Engineering an antibody Fv against ThiS

The target is the sulfur carrier protein ThiS from Candidatus Edwardsbacteria.

Target sequence: MQIILNGKEHQLNRPATINDLLIDLGQDDSRVVAEVNSLIMQRDQYQDVFLNEGDIVEIVKLVGGG

Starting Fv, with the heavy chain (HC) and light chain (LC) each numbered sequentially: VH: QVQLQESGPGLVKPSETLSLTCTVSGGSVSSSFAFLGWIRQPPGKGLEWIGSILGNGITSYNPSLKSRVTISVDTSKNQFSLKMNSMTAADTAVYYCARSQVTLNRRTLRPYGYFFGYWGQGTLVTVSS VL: QSALTQPPSVSGAPGQRVAISCTGSSANSGGSFNVHWYQQLPRTAPKLLIYGNSKRLSGVPDRFSGSQSGTSASLVITGLQPEDEADYFCQSDEDSSYSTVFGTGTKVTVL

Predicted starting complex, target first:
């Protein structure tokens, strides 16, 4: 399954939630904001939403605010 | 990791109300994309969806049970509950609570299909005189 | 009818292929038929195997596969193993949002 992650093609070798993607990237879910197809996701949704083929995902680190 | 635990009485008398509670850990009951469901299974039989509640309070019920079922959320305790009135012997079953995951429609950004990735261990409820 | 129909049982020897059908109606699909599959081992809660017809969860062996055509879906188990002996249920959303229904269930027996 392929997504667009921060403007670049990214291959997922299995179906993955937003939280699974963050684990793959070594990111702490309290220190990022995830946006999927222009929807800003709330942290408590990261484990509830599976990514689709071709989803446009932006992962932005939070600096100084956690 | 999300964990769910059913609690409540294992024995209910005919015509009385069943009341079950599901305690959720590792995930919020108020998540807008997590459907919180109750599913039952009579001994030796299949699964029957009773109903679900979304964190914003929207409920959906199995039409065959809707007249006697209420599902509610207590966000302060991170719990959701089932009340089922007018219990009969036919309601004897294992009762599961479950939490869904979803995919989102790319255009509308609404939940698109929901499926239960997390289940409690189940609790047997026997209805007997 | 809103229920999803499955065969009551299927069986196979170890190493063989079994298929489980899940048949709905147009009322079950809401315009498309989107099916999820669960395995239930004896005396345990159901476990999600596949969502969205064909998307296999992490930790589910690749001998499990799902497909869909029209108002019918299929779960296929290749290379059947003794531990695959279980009940299997399909699930699909109802036409109106937030409603769902489980299939009638299929017992898989490994000979």

All structures here are computer models, and every effect on binding is predicted from them rather than measured.

1. The first variant, HC S32Q + HC F33S + LC Y51F, outperforms the starting design in silico and becomes the baseline. HC F33 lies against target L39, M41, Q45 and V49, whereas the serine keeps only Q45 and forms a hydrogen bond to it. HC 32 gives up its own hydrogen bond to that residue, and its new glutamine just grazes target Q42 and Q45. LC 51 loses a hydroxyl but keeps its ring against target P15 and F50. The three swaps arrive together, so none can take the credit alone.

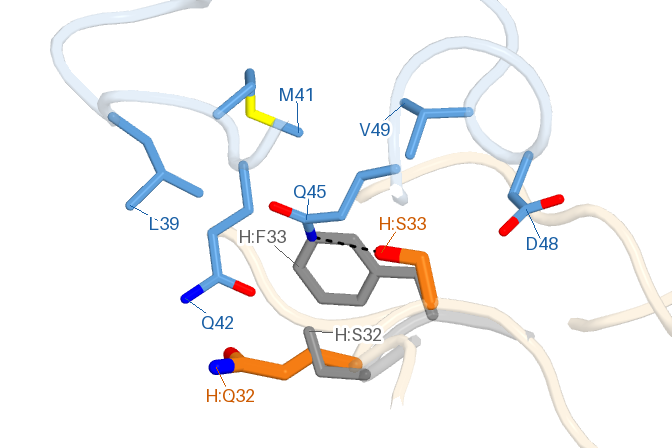
HC F33S and HC S32Q near target L39, M41, Q45 and V49, with old side chains in gray, new ones in orange and target residues in blue. Each close-up shows one of several predicted models, with close polar atoms joined by dashes; the text follows the consensus of the predictions, so the two can differ.

2. Restoring the phenylalanine with HC S33F leaves predicted binding about the same, and the baseline keeps serine. The ring trades the hydrogen bond to target Q45 for packing against both Q45 and V49. These interactions appear to be of similar worth, which suggests that HC F33S alone does not explain the earlier gain.

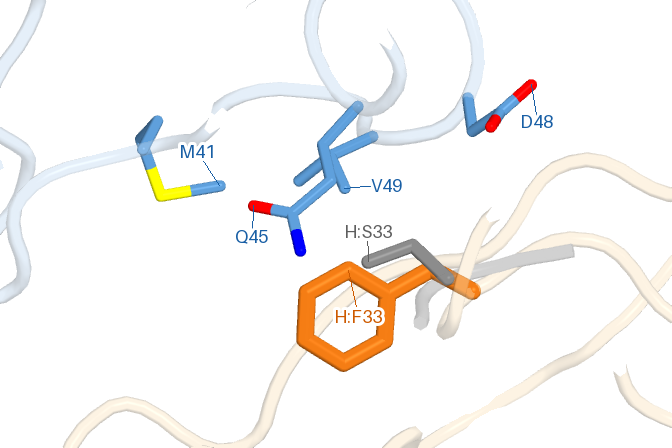
HC S33F beside target M41, Q45, D48 and V49.

3. LC K55F is expected to be a far weaker binder than the baseline and is dropped. The lysine, in CDR-L2, rests against target P15. An aromatic ring can stack well on proline, but this variant cannot be placed reliably on the target, so its contacts are unknown. The site may need the flexibility or charge of lysine.

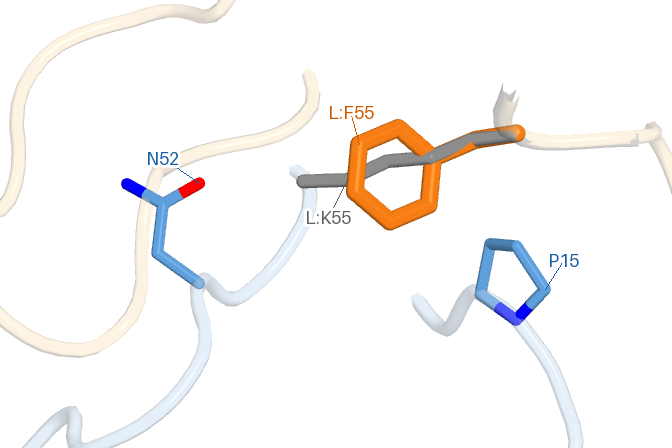
LC K55F overlaid on the baseline pose, near target P15 and N52.

4. With HC V102L, the design underperforms the baseline in silico by a wide margin, so valine stays. This CDR-H3 residue makes backbone-to-backbone hydrogen bonds with target D48 and F50 while its side chain meets V49. The leucine variant yields no trustworthy model of the complex. Beta-branched valine favors an extended backbone, and a longer side chain could plausibly disturb this close pairing.

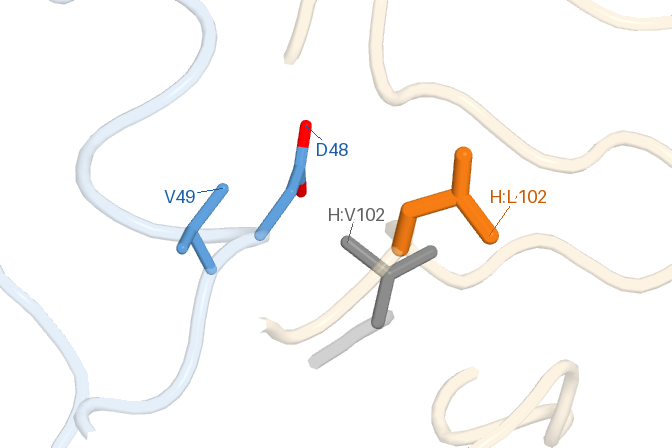
HC V102L overlaid on the baseline pose, beside target D48 and V49.

5. HC A34S gives a weaker predicted binder and is not kept. The CDR-H1 alanine only brushes target D48, while serine presses against it. Meanwhile, HC S31 loses its hydrogen bonds to target D48 and the backbone of D44. The added hydroxyl seems to unsettle neighboring interactions worth more than the new contact.

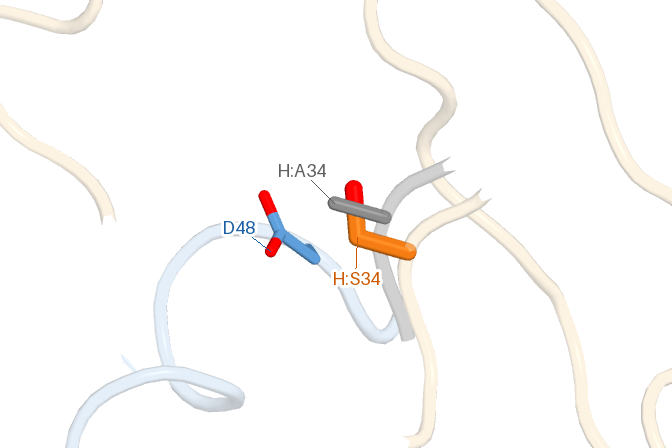
HC A34S next to target D48.

6. The combination HC V102R + HC L109F + LC F51I greatly underperforms in silico, and all three swaps are discarded. In the baseline, HC V102 pairs with the target backbone, HC L109 touches target L39, and LC F51 lies against target P15 and F50. The variant's placement is too uncertain to reveal new contacts. Given variant 4, the long, charged arginine is a reasonable suspect, but its effect is not isolated.

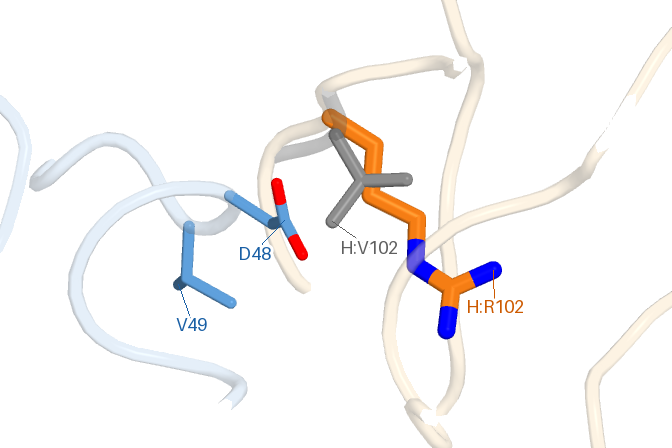
HC V102R with target D48 and V49.

7. LC L57H performs on a par with the baseline in silico, and leucine is retained. Histidine contacts target F50 just as leucine does, so a flat, more polar ring appears acceptable here. Additional packing elsewhere, of HC S31 on target D44 and HC L104 on target M41, brings no clear benefit.

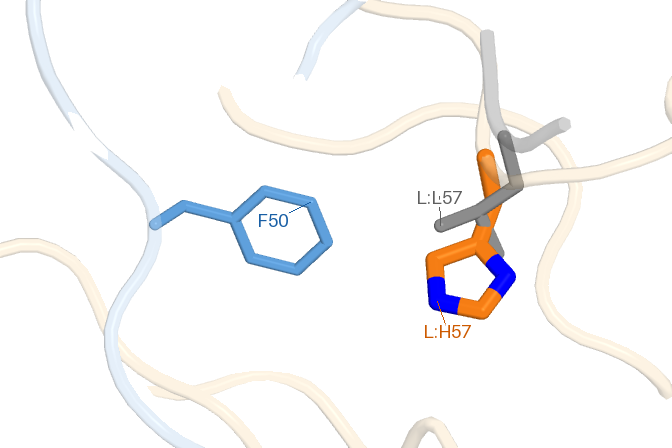
LC L57H beside target F50.

8. A far weaker binder is expected from HC A34I, so alanine remains. Isoleucine turns a glancing contact with target D48 into direct packing. This probably crowds a charged group that also forms a salt bridge with HC R99, while offering it no polar partner. Both serine and isoleucine fare worse than alanine, which points to limited room.

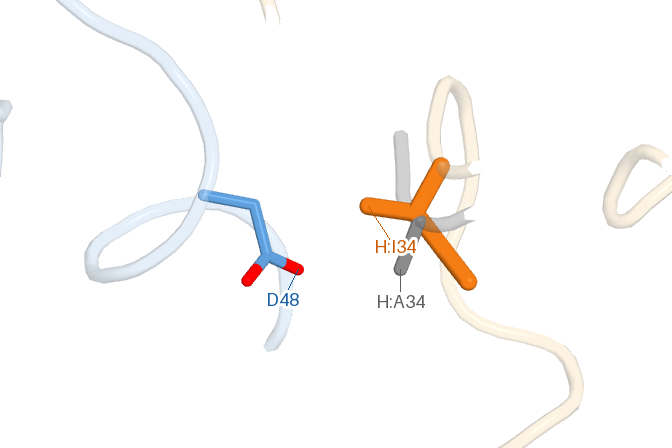
HC A34I next to target D48.

9. LC L57P underperforms the baseline in silico and is set aside. Leucine leans on target F50, but proline makes no lasting contact with the target. Since histidine preserves both the contact and the predicted binding, lost packing is a likely cause. Proline may also constrain the CDR-L2 backbone unfavorably.

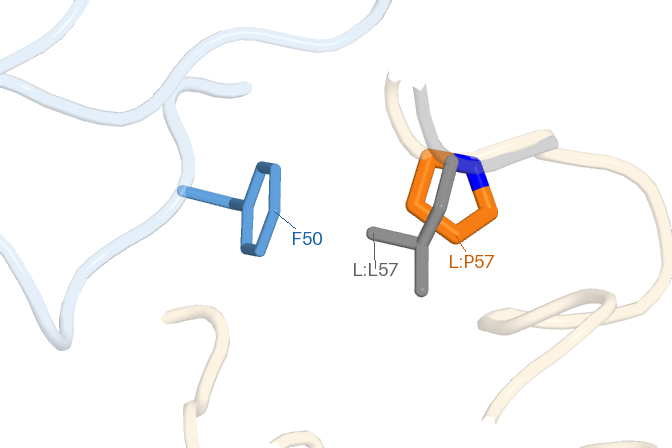
LC L57P shown with target F50.

10. The variant HC S30N + HC S33N + HC L109I is expected to bind much more weakly, leaving the baseline unchanged. Before the swaps, HC S30 skims target D44, HC S33 hydrogen-bonds to target Q45, and HC L109 contacts target L39. Afterward, no dependable binding arrangement emerges. Each swap is chemically modest, and the loss cannot be assigned to any one of them.

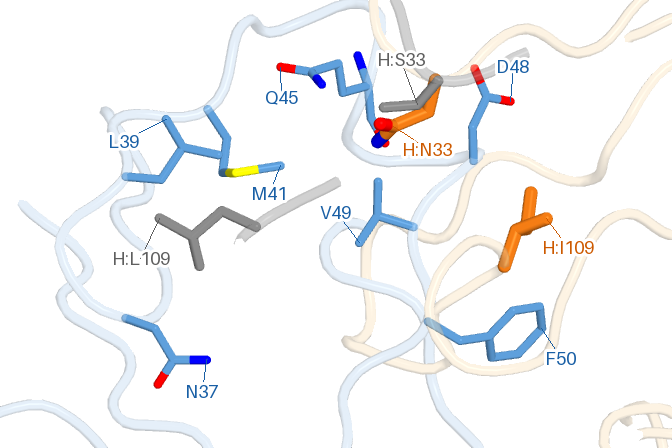
HC S33N and HC L109I overlaid on the baseline pose, with target residues including L39, M41 and Q45.

11. HC Y112K outperforms the baseline in silico and is carried forward. Neither tyrosine nor lysine holds a steady contact with the target from this CDR-H3 position, so the contacts do not explain the gain. Longer-range attraction to the acidic target is one possibility, and a change in the loop's preferred shape is another.

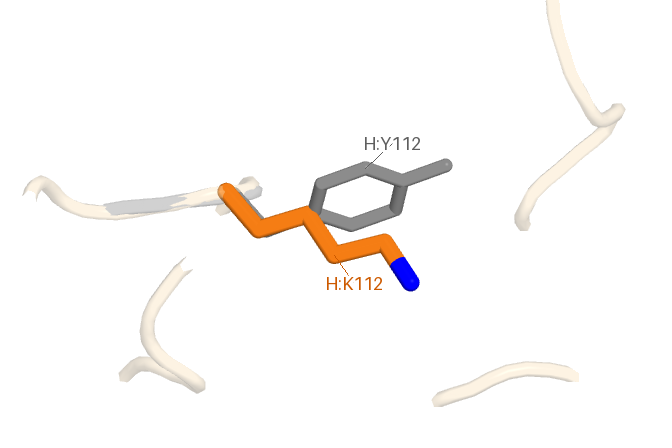
HC Y112K, with no target residue near enough to be drawn.

12. HC L109N is expected to be a stronger binder, and the swap joins the baseline. Asparagine sits against target L39 as leucine did, and no new hydrogen bond to the target appears. If the position is partly exposed, an amide may suit the surrounding water better while preserving the packing, though the contacts alone do not establish this.

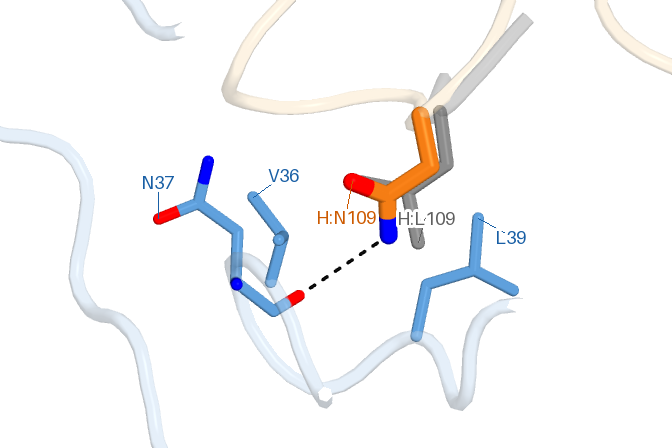
HC L109N near target V36, N37 and L39.

13. Predicted binding is essentially unchanged by LC T100N, and threonine stays. Neither residue engages the target consistently from this CDR-L3 position, as fits a neutral exchange of small polar side chains outside the contact surface.

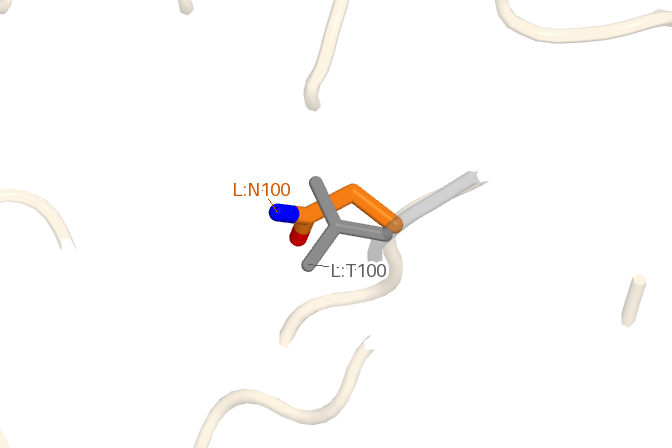
LC T100N, with no target residue within drawing range.

14. With LC F51W, the variant underperforms in silico, so the baseline keeps phenylalanine. Both rings contact target P15 and F50 from this framework position. Tryptophan also brings HC A34 against target D48 and HC L104 against target M41. The larger ring may shift how the Fv sits, and closer contact between HC 34 and target D48 also accompanies the losses in variants 5 and 8. Extra contacts need not mean a better fit.

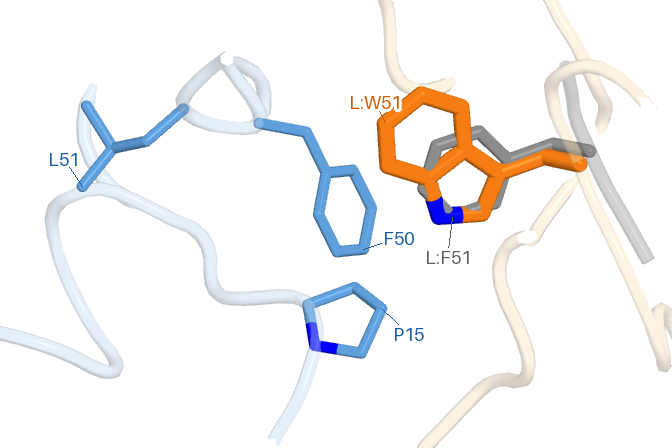
LC F51W beside target P15, F50 and L51.

15. HC S31Y + HC L104M + HC F115Y heavily underperforms the baseline in silico and is not adopted. In the baseline, HC S31 hydrogen-bonds to target D48 and the D44 backbone. HC L104 touches target V49 and bonds through its backbone to N52, while HC F115 meets target F50. The variant has no reliable bound model. A bulky tyrosine is unlikely to reproduce the serine's short-range bonds, but any of the swaps could contribute.

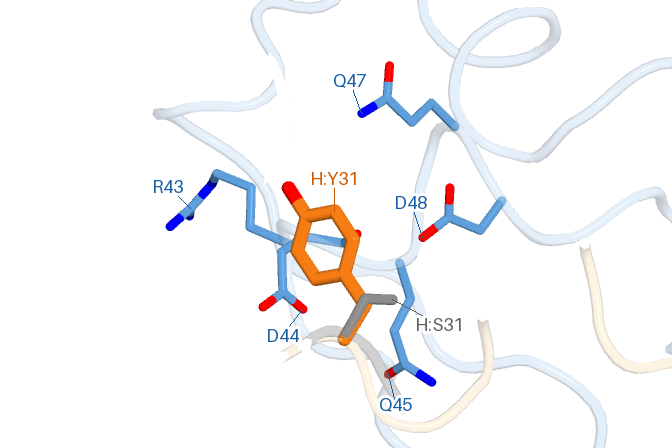
HC S31Y overlaid on the baseline pose, near target D44, Q45, Q47 and D48.

The best design is variant 12, which carries HC S32Q + HC F33S + HC L109N + HC Y112K + LC Y51F. It is expected to be a far stronger binder than the starting Fv, and its interface is modelled with confidence.

Final sequence: VH: QVQLQESGPGLVKPSETLSLTCTVSGGSVSSQSAFLGWIRQPPGKGLEWIGSILGNGITSYNPSLKSRVTISVDTSKNQFSLKMNSMTAADTAVYYCARSQVTLNRRTNRPKGYFFGYWGQGTLVTVSS VL: QSALTQPPSVSGAPGQRVAISCTGSSANSGGSFNVHWYQQLPRTAPKLLIFGNSKRLSGVPDRFSGSQSGTSASLVITGLQPEDEADYFCQSDEDSSYSTVFGTGTKVTVL

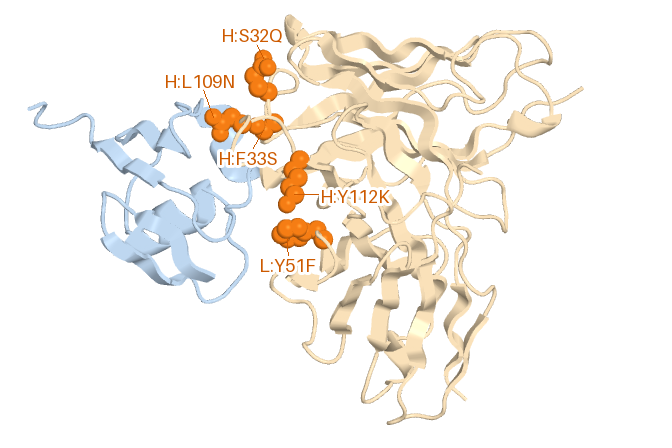
The final complex, with the target in pale blue, the Fv in pale orange and side chains that differ from the start as orange spheres.

The predictions favor a binder built around the target stretch from D44 to F50. At its center, a compact valine at HC 102 pairs with the target backbone, HC R99 supplies a positive charge for target D48, and HC L104 offers a hydrophobic side chain to target V49. HC Q101 and the backbone of HC G26 add hydrogen bonds to target Q47. Along the target helix, a small hydroxyl side chain at HC 31 reaches D44 and D48, while either serine or phenylalanine serves at HC 33. Target F50 is surrounded by HC F115, a ring at LC 51, where phenylalanine is preferred to tryptophan, and leucine or histidine at LC 57.

Toward the edges, the predictions favor polar residues: asparagine over leucine at HC 109, and lysine over the aromatic alternatives tried at HC 112 and LC 55. They argue against lengthening the side chain at HC 102, going beyond alanine at HC 34, or giving up the contact with target F50 by placing proline at LC 57.